Mutating a minibinder against a Plasmodiidae thioredoxin-like protein

A proline near the start of a helix is the most distinctive residue of this site on a thioredoxin-like protein from Plasmodiidae. Its ring offers a rigid, nonpolar surface to an 89-residue helical minibinder. Every structure and binding effect described here is computed, not measured.

Target sequence: MKRTDDKIYVDINNEEEYKNLFDDKNDILYIIDIYTRWCGPCIFTFEMINKIYKNNLIFSENVKLFSICAQTVSSLKNYDNNCKPFYIILKNGEIIQQIQGCNIPLIFSFIDEHLMNKKIN

Starting binder: GKERDKIIEKILDAMEKEVIKKLKDKKLTPKERDILEIIKELLRAIMTAMKLYREKKIKSKKLYMLLYNTLVEELAEKIKEYEEEVAKN

That proline is the target's Pro105, covered at the start by Ala45, Thr48, Ala49 and Leu52 from the binder's helix 2 and Leu67 from its helix 3. Helix 3 also lies along the target's Met48, Lys51, Ile52 and Phe108, while the loop between the two helices meets the target's Asp112 and Met116.

Variant 1. Arginine in place of Lys59, in the binder's loop, raises predicted affinity. Either residue makes a backbone hydrogen bond to the target's Asp112 and rests against Met116, so the local contacts don't explain the gain. Farther off, the salt bridge to the target's Lys51 passes from the binder's Glu74 to Glu73. Arg59 is carried forward.

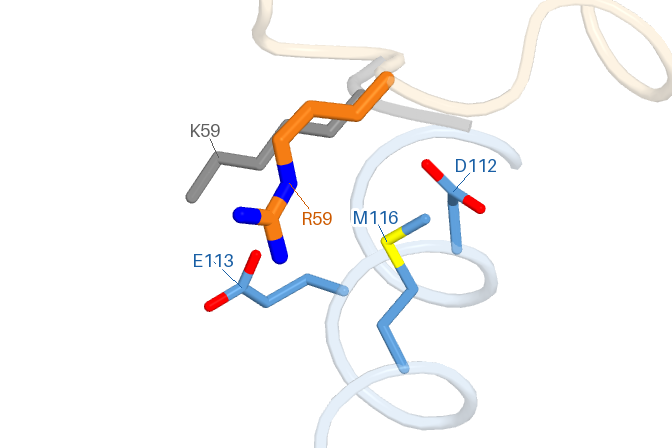
Arginine in place of Lys59 near Asp112, Glu113 and Met116, with the old side chain gray, the new one orange and target residues blue. Throughout, dashed lines are the polar contacts of just the one model drawn; a bond that most other predictions lack is treated as absent in the text.

Variant 2. Assuming the binder acquires glutamate in place of Lys10, the complex is predicted to be about as stable as before. Neither side chain keeps up a contact with the target from helix 1, which probably explains why reversing the charge matters so little. Lys10 stays.

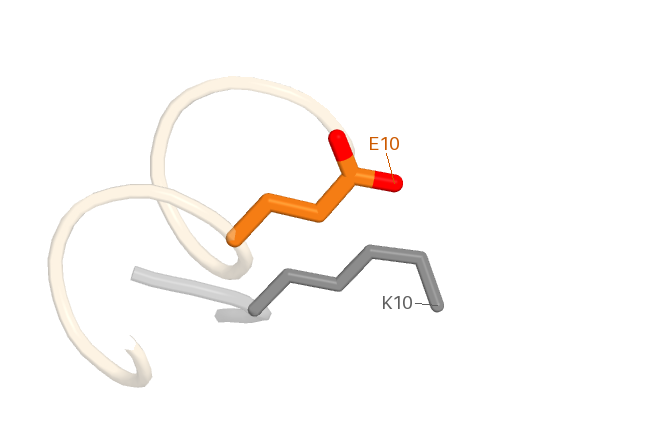
Glutamate in place of Lys10, with no target residue close enough to draw.

Variant 3. Arginine in place of Leu63, on helix 3, likely makes a better binder than the running best. The leucine lies against the target's Phe108 and Asp112, whereas the arginine forms a salt bridge with Asp112 and reaches Met116. Giving that carboxylate a charged partner plausibly outweighs repulsion from the target's nearby Lys119. Arg63 joins the running best.

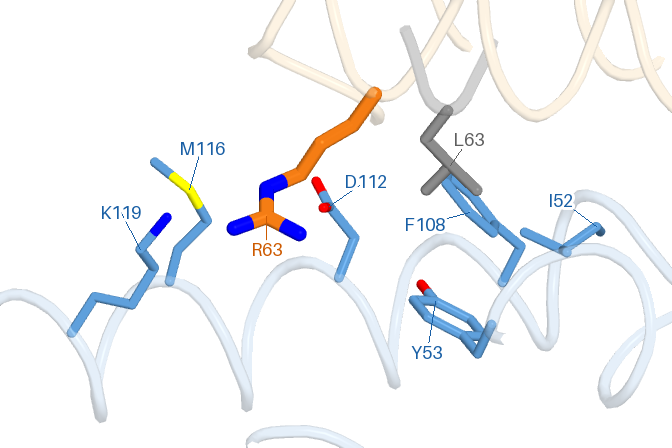
Arginine in place of Leu63, with the target's Phe108, Asp112, Met116 and Lys119.

Variant 4. If the binder is given asparagine in place of Lys57 and tyrosine in place of Leu67, it is expected to bind far worse. Lys57, in the loop, only grazes the target's Ser109, while Leu67 sits against Pro105 and Phe108. The variant has no reliable modelled placement. A poor fit for tyrosine's bulky, polar-tipped ring is a reasonable guess, but the two effects can't be separated. Neither mutation is kept.

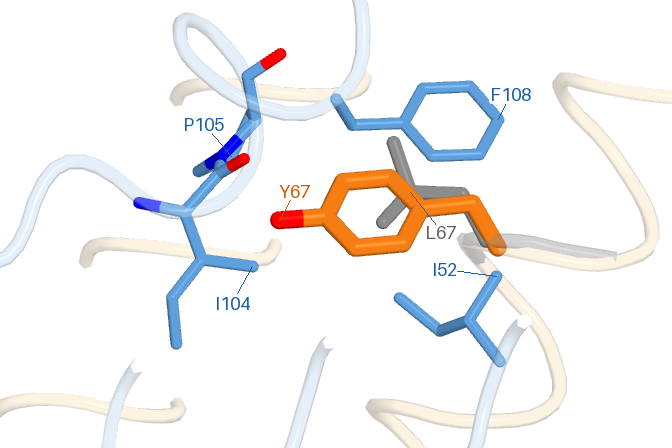
Tyrosine in place of Leu67, overlaid on the earlier pose beside the target's Ile52, Pro105 and Phe108.

Variant 5. For isoleucine in place of Leu71, the predicted verdict is neutral. This helix 3 leucine just brushes the target's Met48, and its isomer brushes both Met48 and Pro105. Size and hydrophobicity are conserved, and the different branching seems unimportant. Leu71 stays.

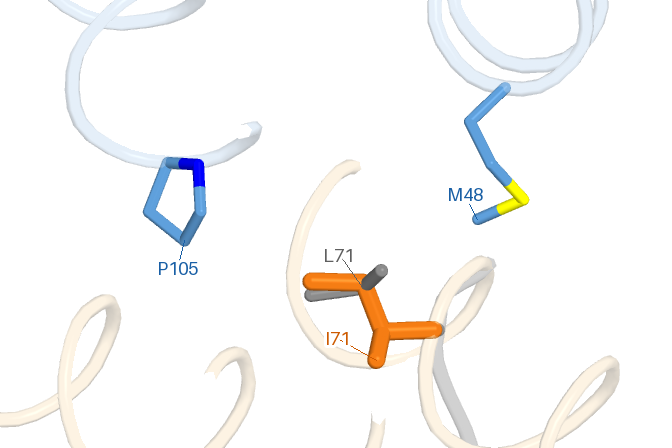
Isoleucine in place of Leu71, with the target's Met48 and Pro105.

Variant 6. Here's what lysine in place of Ala45 and phenylalanine in place of Leu67 do together: they sharply lower predicted affinity. Both original residues touch the target's Pro105, and Leu67 also meets Phe108. The variant can't be placed with confidence, so its contacts are unknown. Either a long charged chain or a rigid ring could disturb packing around the proline. Both are dropped.

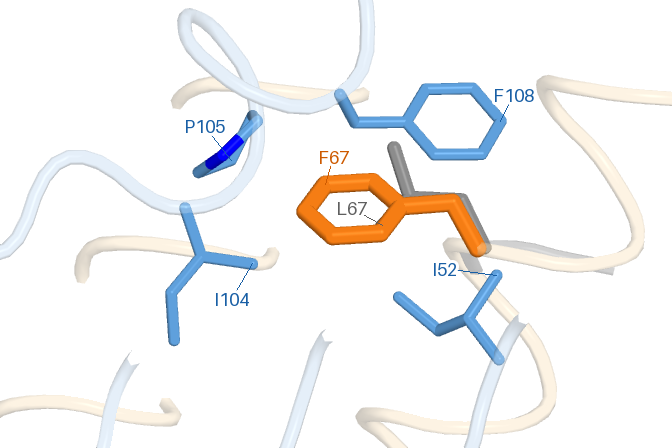
Phenylalanine in place of Leu67, overlaid on the earlier pose with the target's Ile52, Ile104, Pro105 and Phe108.

Variant 7. With glutamate in place of Asp34 and histidine in place of Arg59, the complex is expected to be about as stable as before. Position 34, on helix 2, has no lasting target contact either way. Arg59, which in the running best now pairs with the target's Glu113, gives way to a ring resting on Met116, perhaps an even trade. The running best stands.

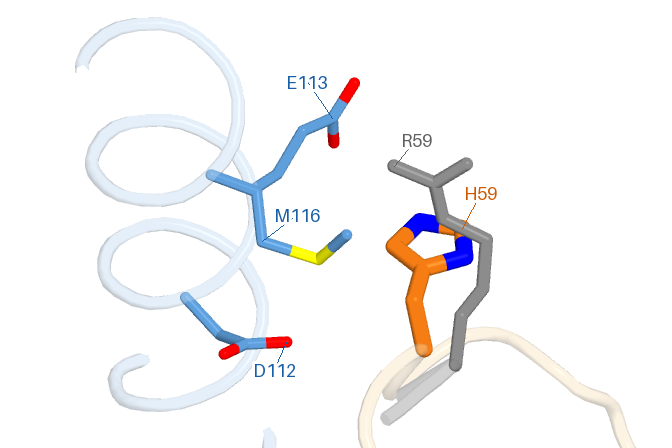
Histidine in place of Arg59, with the target's Asp112, Glu113 and Met116.

Variant 8. Valine in place of both Arg63 and Glu74 likely makes a poorer binder than the running best. Helix 3 loses its salt bridges from these positions to the target's Asp112 and Lys51. Val63 touches the target's Tyr53 instead, and Val74 holds no steady contact. The loop gains backbone hydrogen bonds to Asp112, apparently too little compensation, though neither valine can be blamed alone. Neither is kept.

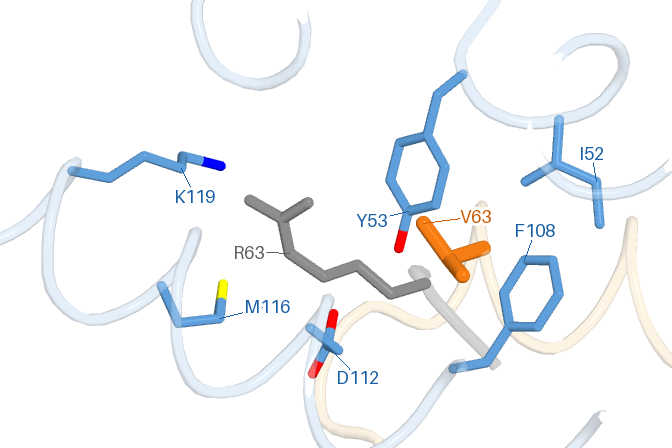
Valine in place of Arg63, with the target's Tyr53, Phe108, Asp112 and Met116.

Variant 9. Given arginine in place of Leu71, the binder will likely bind far worse. The leucine only skims the target's Met48, and no trustworthy pose emerges with arginine. Losing so light a contact hardly explains the drop. Since isoleucine is tolerated, the trouble may be a long, charged side chain in hydrophobic surroundings. Leu71 stays.

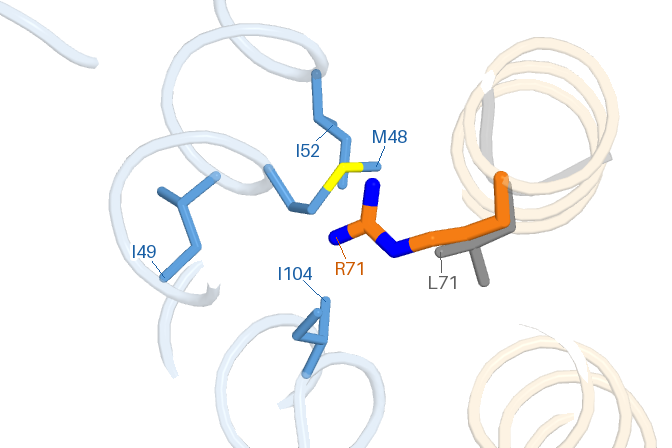
Arginine in place of Leu71, overlaid on the earlier pose near the target's Met48, Ile49, Ile52 and Ile104.

Variant 10. For histidine in place of Leu52, on helix 2, the computed verdict is a large loss. Leucine rests on the target's Pro105, and histidine keeps that contact while adding Leu106. The contacts don't account for the result, a reminder that touching more residues need not mean fitting better. The mutation is dropped.

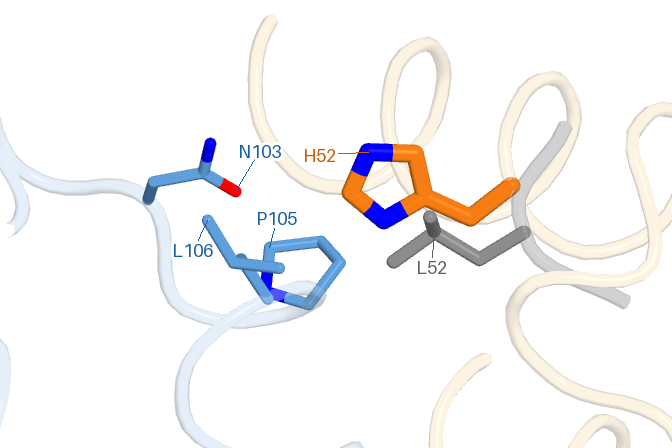
Histidine in place of Leu52, with the target's Asn103, Pro105 and Leu106.

Variant 11. Valine in place of Thr48 leaves predicted affinity about unchanged. These similarly shaped side chains both lean on the target's Pro105 from helix 2. Exchanging a hydroxyl for a methyl apparently adds little here, and the running best stands.

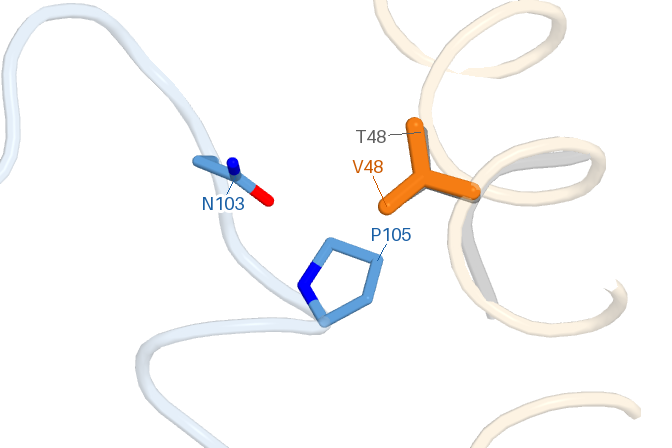
Valine in place of Thr48, with the target's Asn103 and Pro105.

Variant 12. Assuming the binder acquires proline in place of Leu42 and isoleucine in place of Glu74, the modelled complex is less stable. Pro42 loses the leucine's contact with the target's Phe44 and, lacking a backbone NH, may distort helix 2, where Ile38 also lets go of Phe44. Ile74 touches the target's Phe44 and Met48 but can't pair with Lys51. Either mutation could be responsible, and both are dropped.

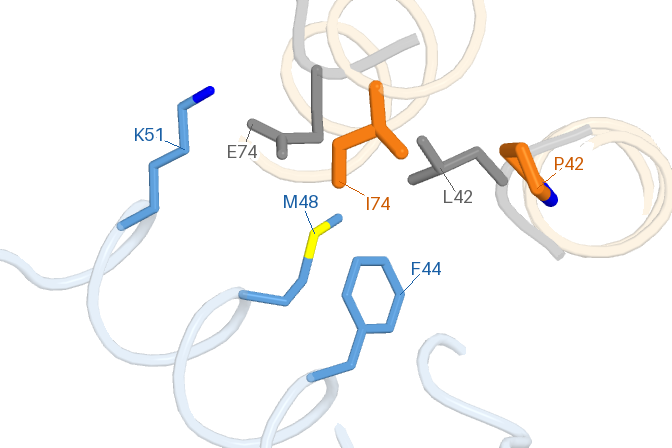
Proline in place of Leu42 and isoleucine in place of Glu74, with the target's Phe44, Met48 and Lys51.

Variant 13. Leucine in place of Glu41 with threonine in place of Leu67: likely a far poorer binder than the running best. Glu41, on helix 2, scarcely reaches the target's Cys102, while Leu67 nestles against Pro105 and Phe108. The new pose is too uncertain to read. Small, polar threonine may fill the leucine's space badly, though Leu41 could contribute. Neither is kept.

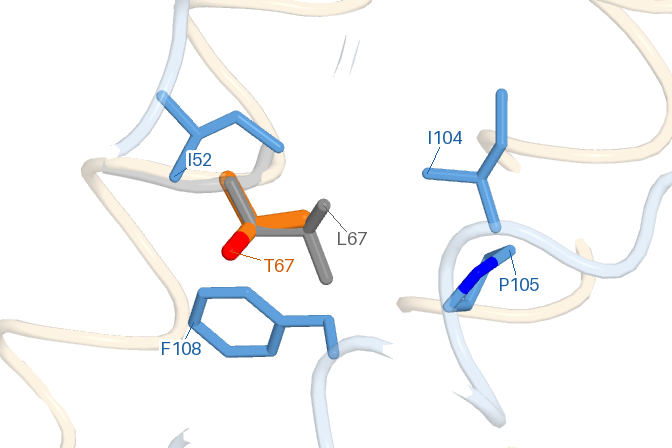
Threonine in place of Leu67, overlaid on the earlier pose near the target's Ile52, Pro105 and Phe108.

Variant 14. If the binder is given asparagine in place of Ala45 and glutamate in place of Thr48, it is predicted to bind better. Both positions stay against the target's Pro105, and Asn45 adds hydrogen bonds to the target backbone at Cys102 and Ile104, which alanine's methyl can't make. The binder's Arg59 also regains its backbone bond to the target's Asp112. The amide is an appealing explanation, but it isn't tested alone. Both mutations are carried forward.

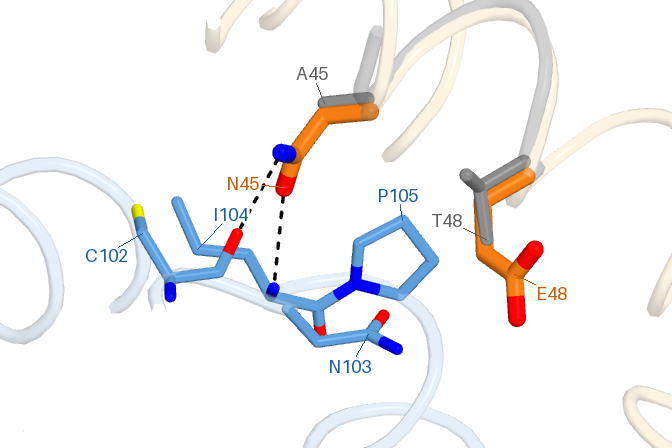
Asparagine in place of Ala45 and glutamate in place of Thr48, with the target's Cys102, Asn103, Ile104 and Pro105.

Variant 15. For arginine in place of Lys6, the predicted verdict is neutral. The charge is conserved, and neither residue steadily engages the target from helix 1. Lys6 stays.

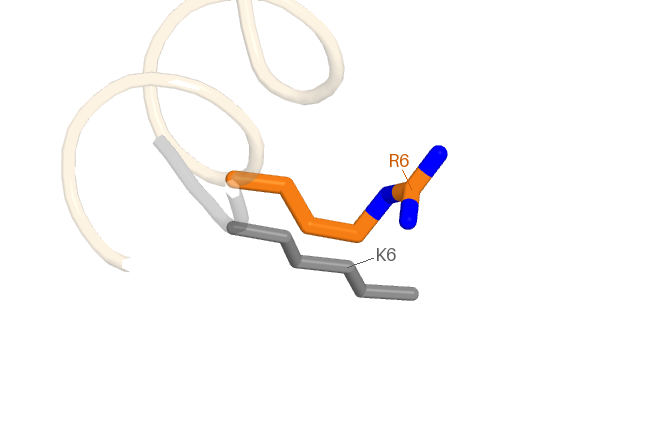
Arginine in place of Lys6, with no target residue near enough to show.

Variant 16. Here's what tyrosine in place of Glu48 and lysine in place of Leu52 do: they leave computed affinity about level. Tyr48 keeps the contact with the target's Pro105 and adds Asn103. Lys52 lies on Pro105 and Leu106 as leucine does, so its flexible methylene chain may substitute in a way histidine's ring can't. The two effects could also offset each other. Neither mutation is adopted.

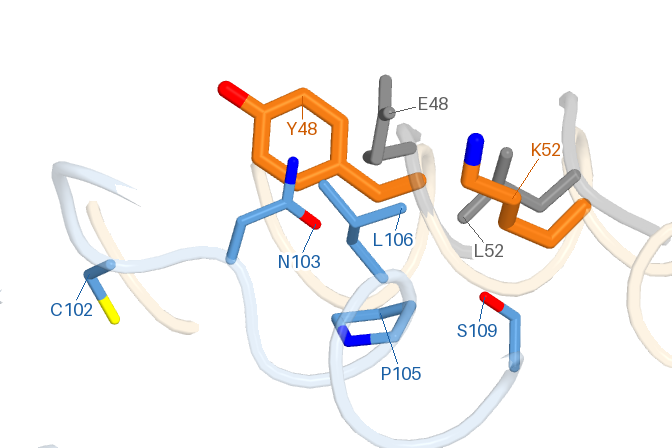
Tyrosine in place of Glu48 and lysine in place of Leu52, with the target's Asn103, Pro105 and Leu106.

Variant 17. With methionine in place of Lys62, the complex is expected to be about as stable as before. The lysine, on helix 3, has no persistent target contact, and methionine only grazes the target's last residue, Asn121, probably too lightly to matter. Lys62 stays.

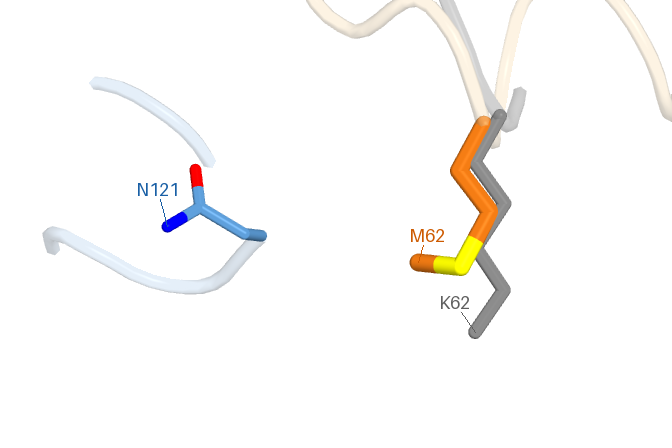
Methionine in place of Lys62, with the target's Asn121.

Variant 18. Leucine in place of Ile38 with isoleucine in place of Asn45: likely on par with the running best. Position 38 meets the target's Phe44 either way. Ile45 gives up the hydrogen bonds to the target's Cys102 and Ile104 but sits against both, as well as Pro105, so nonpolar packing may make up for them. The running best stands.

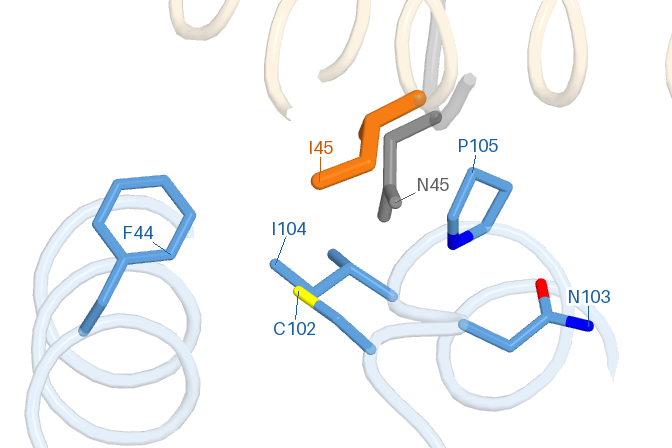
Isoleucine in place of Asn45, with the target's Phe44, Cys102, Ile104 and Pro105.

Variant 19. Given lysine in place of Leu66 and tyrosine in place of Leu67, the binder is predicted to bind far worse. The pose shifts, and Lys66 only brushes the target's Ile52, which leucine lies against. Tyr67 touches the target's Ile52 and Phe108 but leaves Pro105, and the binder's Arg63 loses Phe108. This again suggests that position 67 favors leucine's shape, though Lys66 may share the blame. Both are dropped.

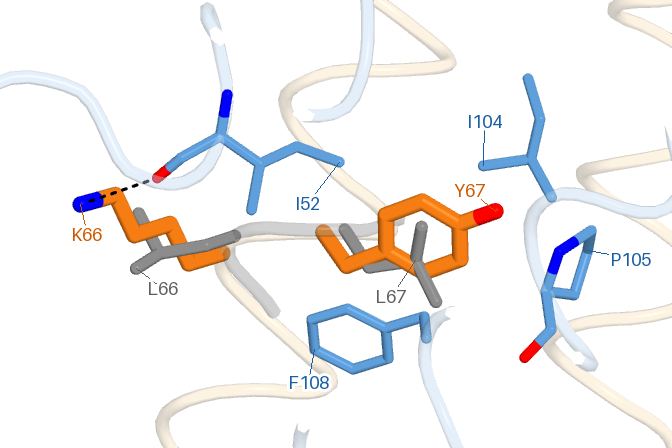
Lysine in place of Leu66 and tyrosine in place of Leu67, with the target's Ile52, Pro105 and Phe108.

The best design overall is variant 14, which carries Asn45, Glu48, Arg59 and Arg63. It is predicted to bind far better than the start, with a confidently modelled interface.

Final binder: GKERDKIIEKILDAMEKEVIKKLKDKKLTPKERDILEIIKELLRNIMEAMKLYREKKIRSKKRYMLLYNTLVEELAEKIKEYEEEVAKN

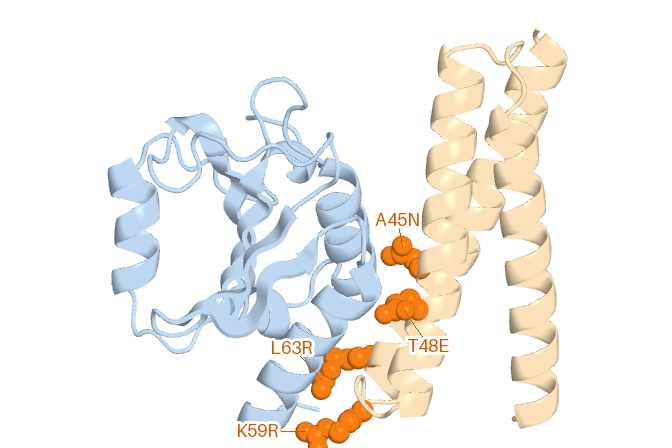
The final complex, with the target pale blue, the binder pale orange and side chains that differ from the start as orange spheres.

The predictions favor a binder that surrounds the target's Pro105 with positions 45, 48, 49, 52 and 67. Keep leucine at 67: every variant replacing it fares far worse, although each carries a second mutation. Position 45 accepts an asparagine that bonds to the target backbone or an isoleucine that packs there, and 48 is permissive. Alanine at 49 is never varied. Position 52 suits leucine, or lysine alongside Tyr48.

Around that center, the predictions favor arginine at 63 for the target's Asp112, glutamate at 74 for its Lys51, and a loop carrying Arg59 whose backbone also bonds to Asp112. Aliphatic residues at 38 and 42 cover the target's Phe44, and Leu66 covers its Ile52. They argue against histidine at 52 and arginine at 71 and, on the weaker evidence of paired mutations, against lysine at 45 or 66, proline at 42 and removing the salt bridges from helix 3.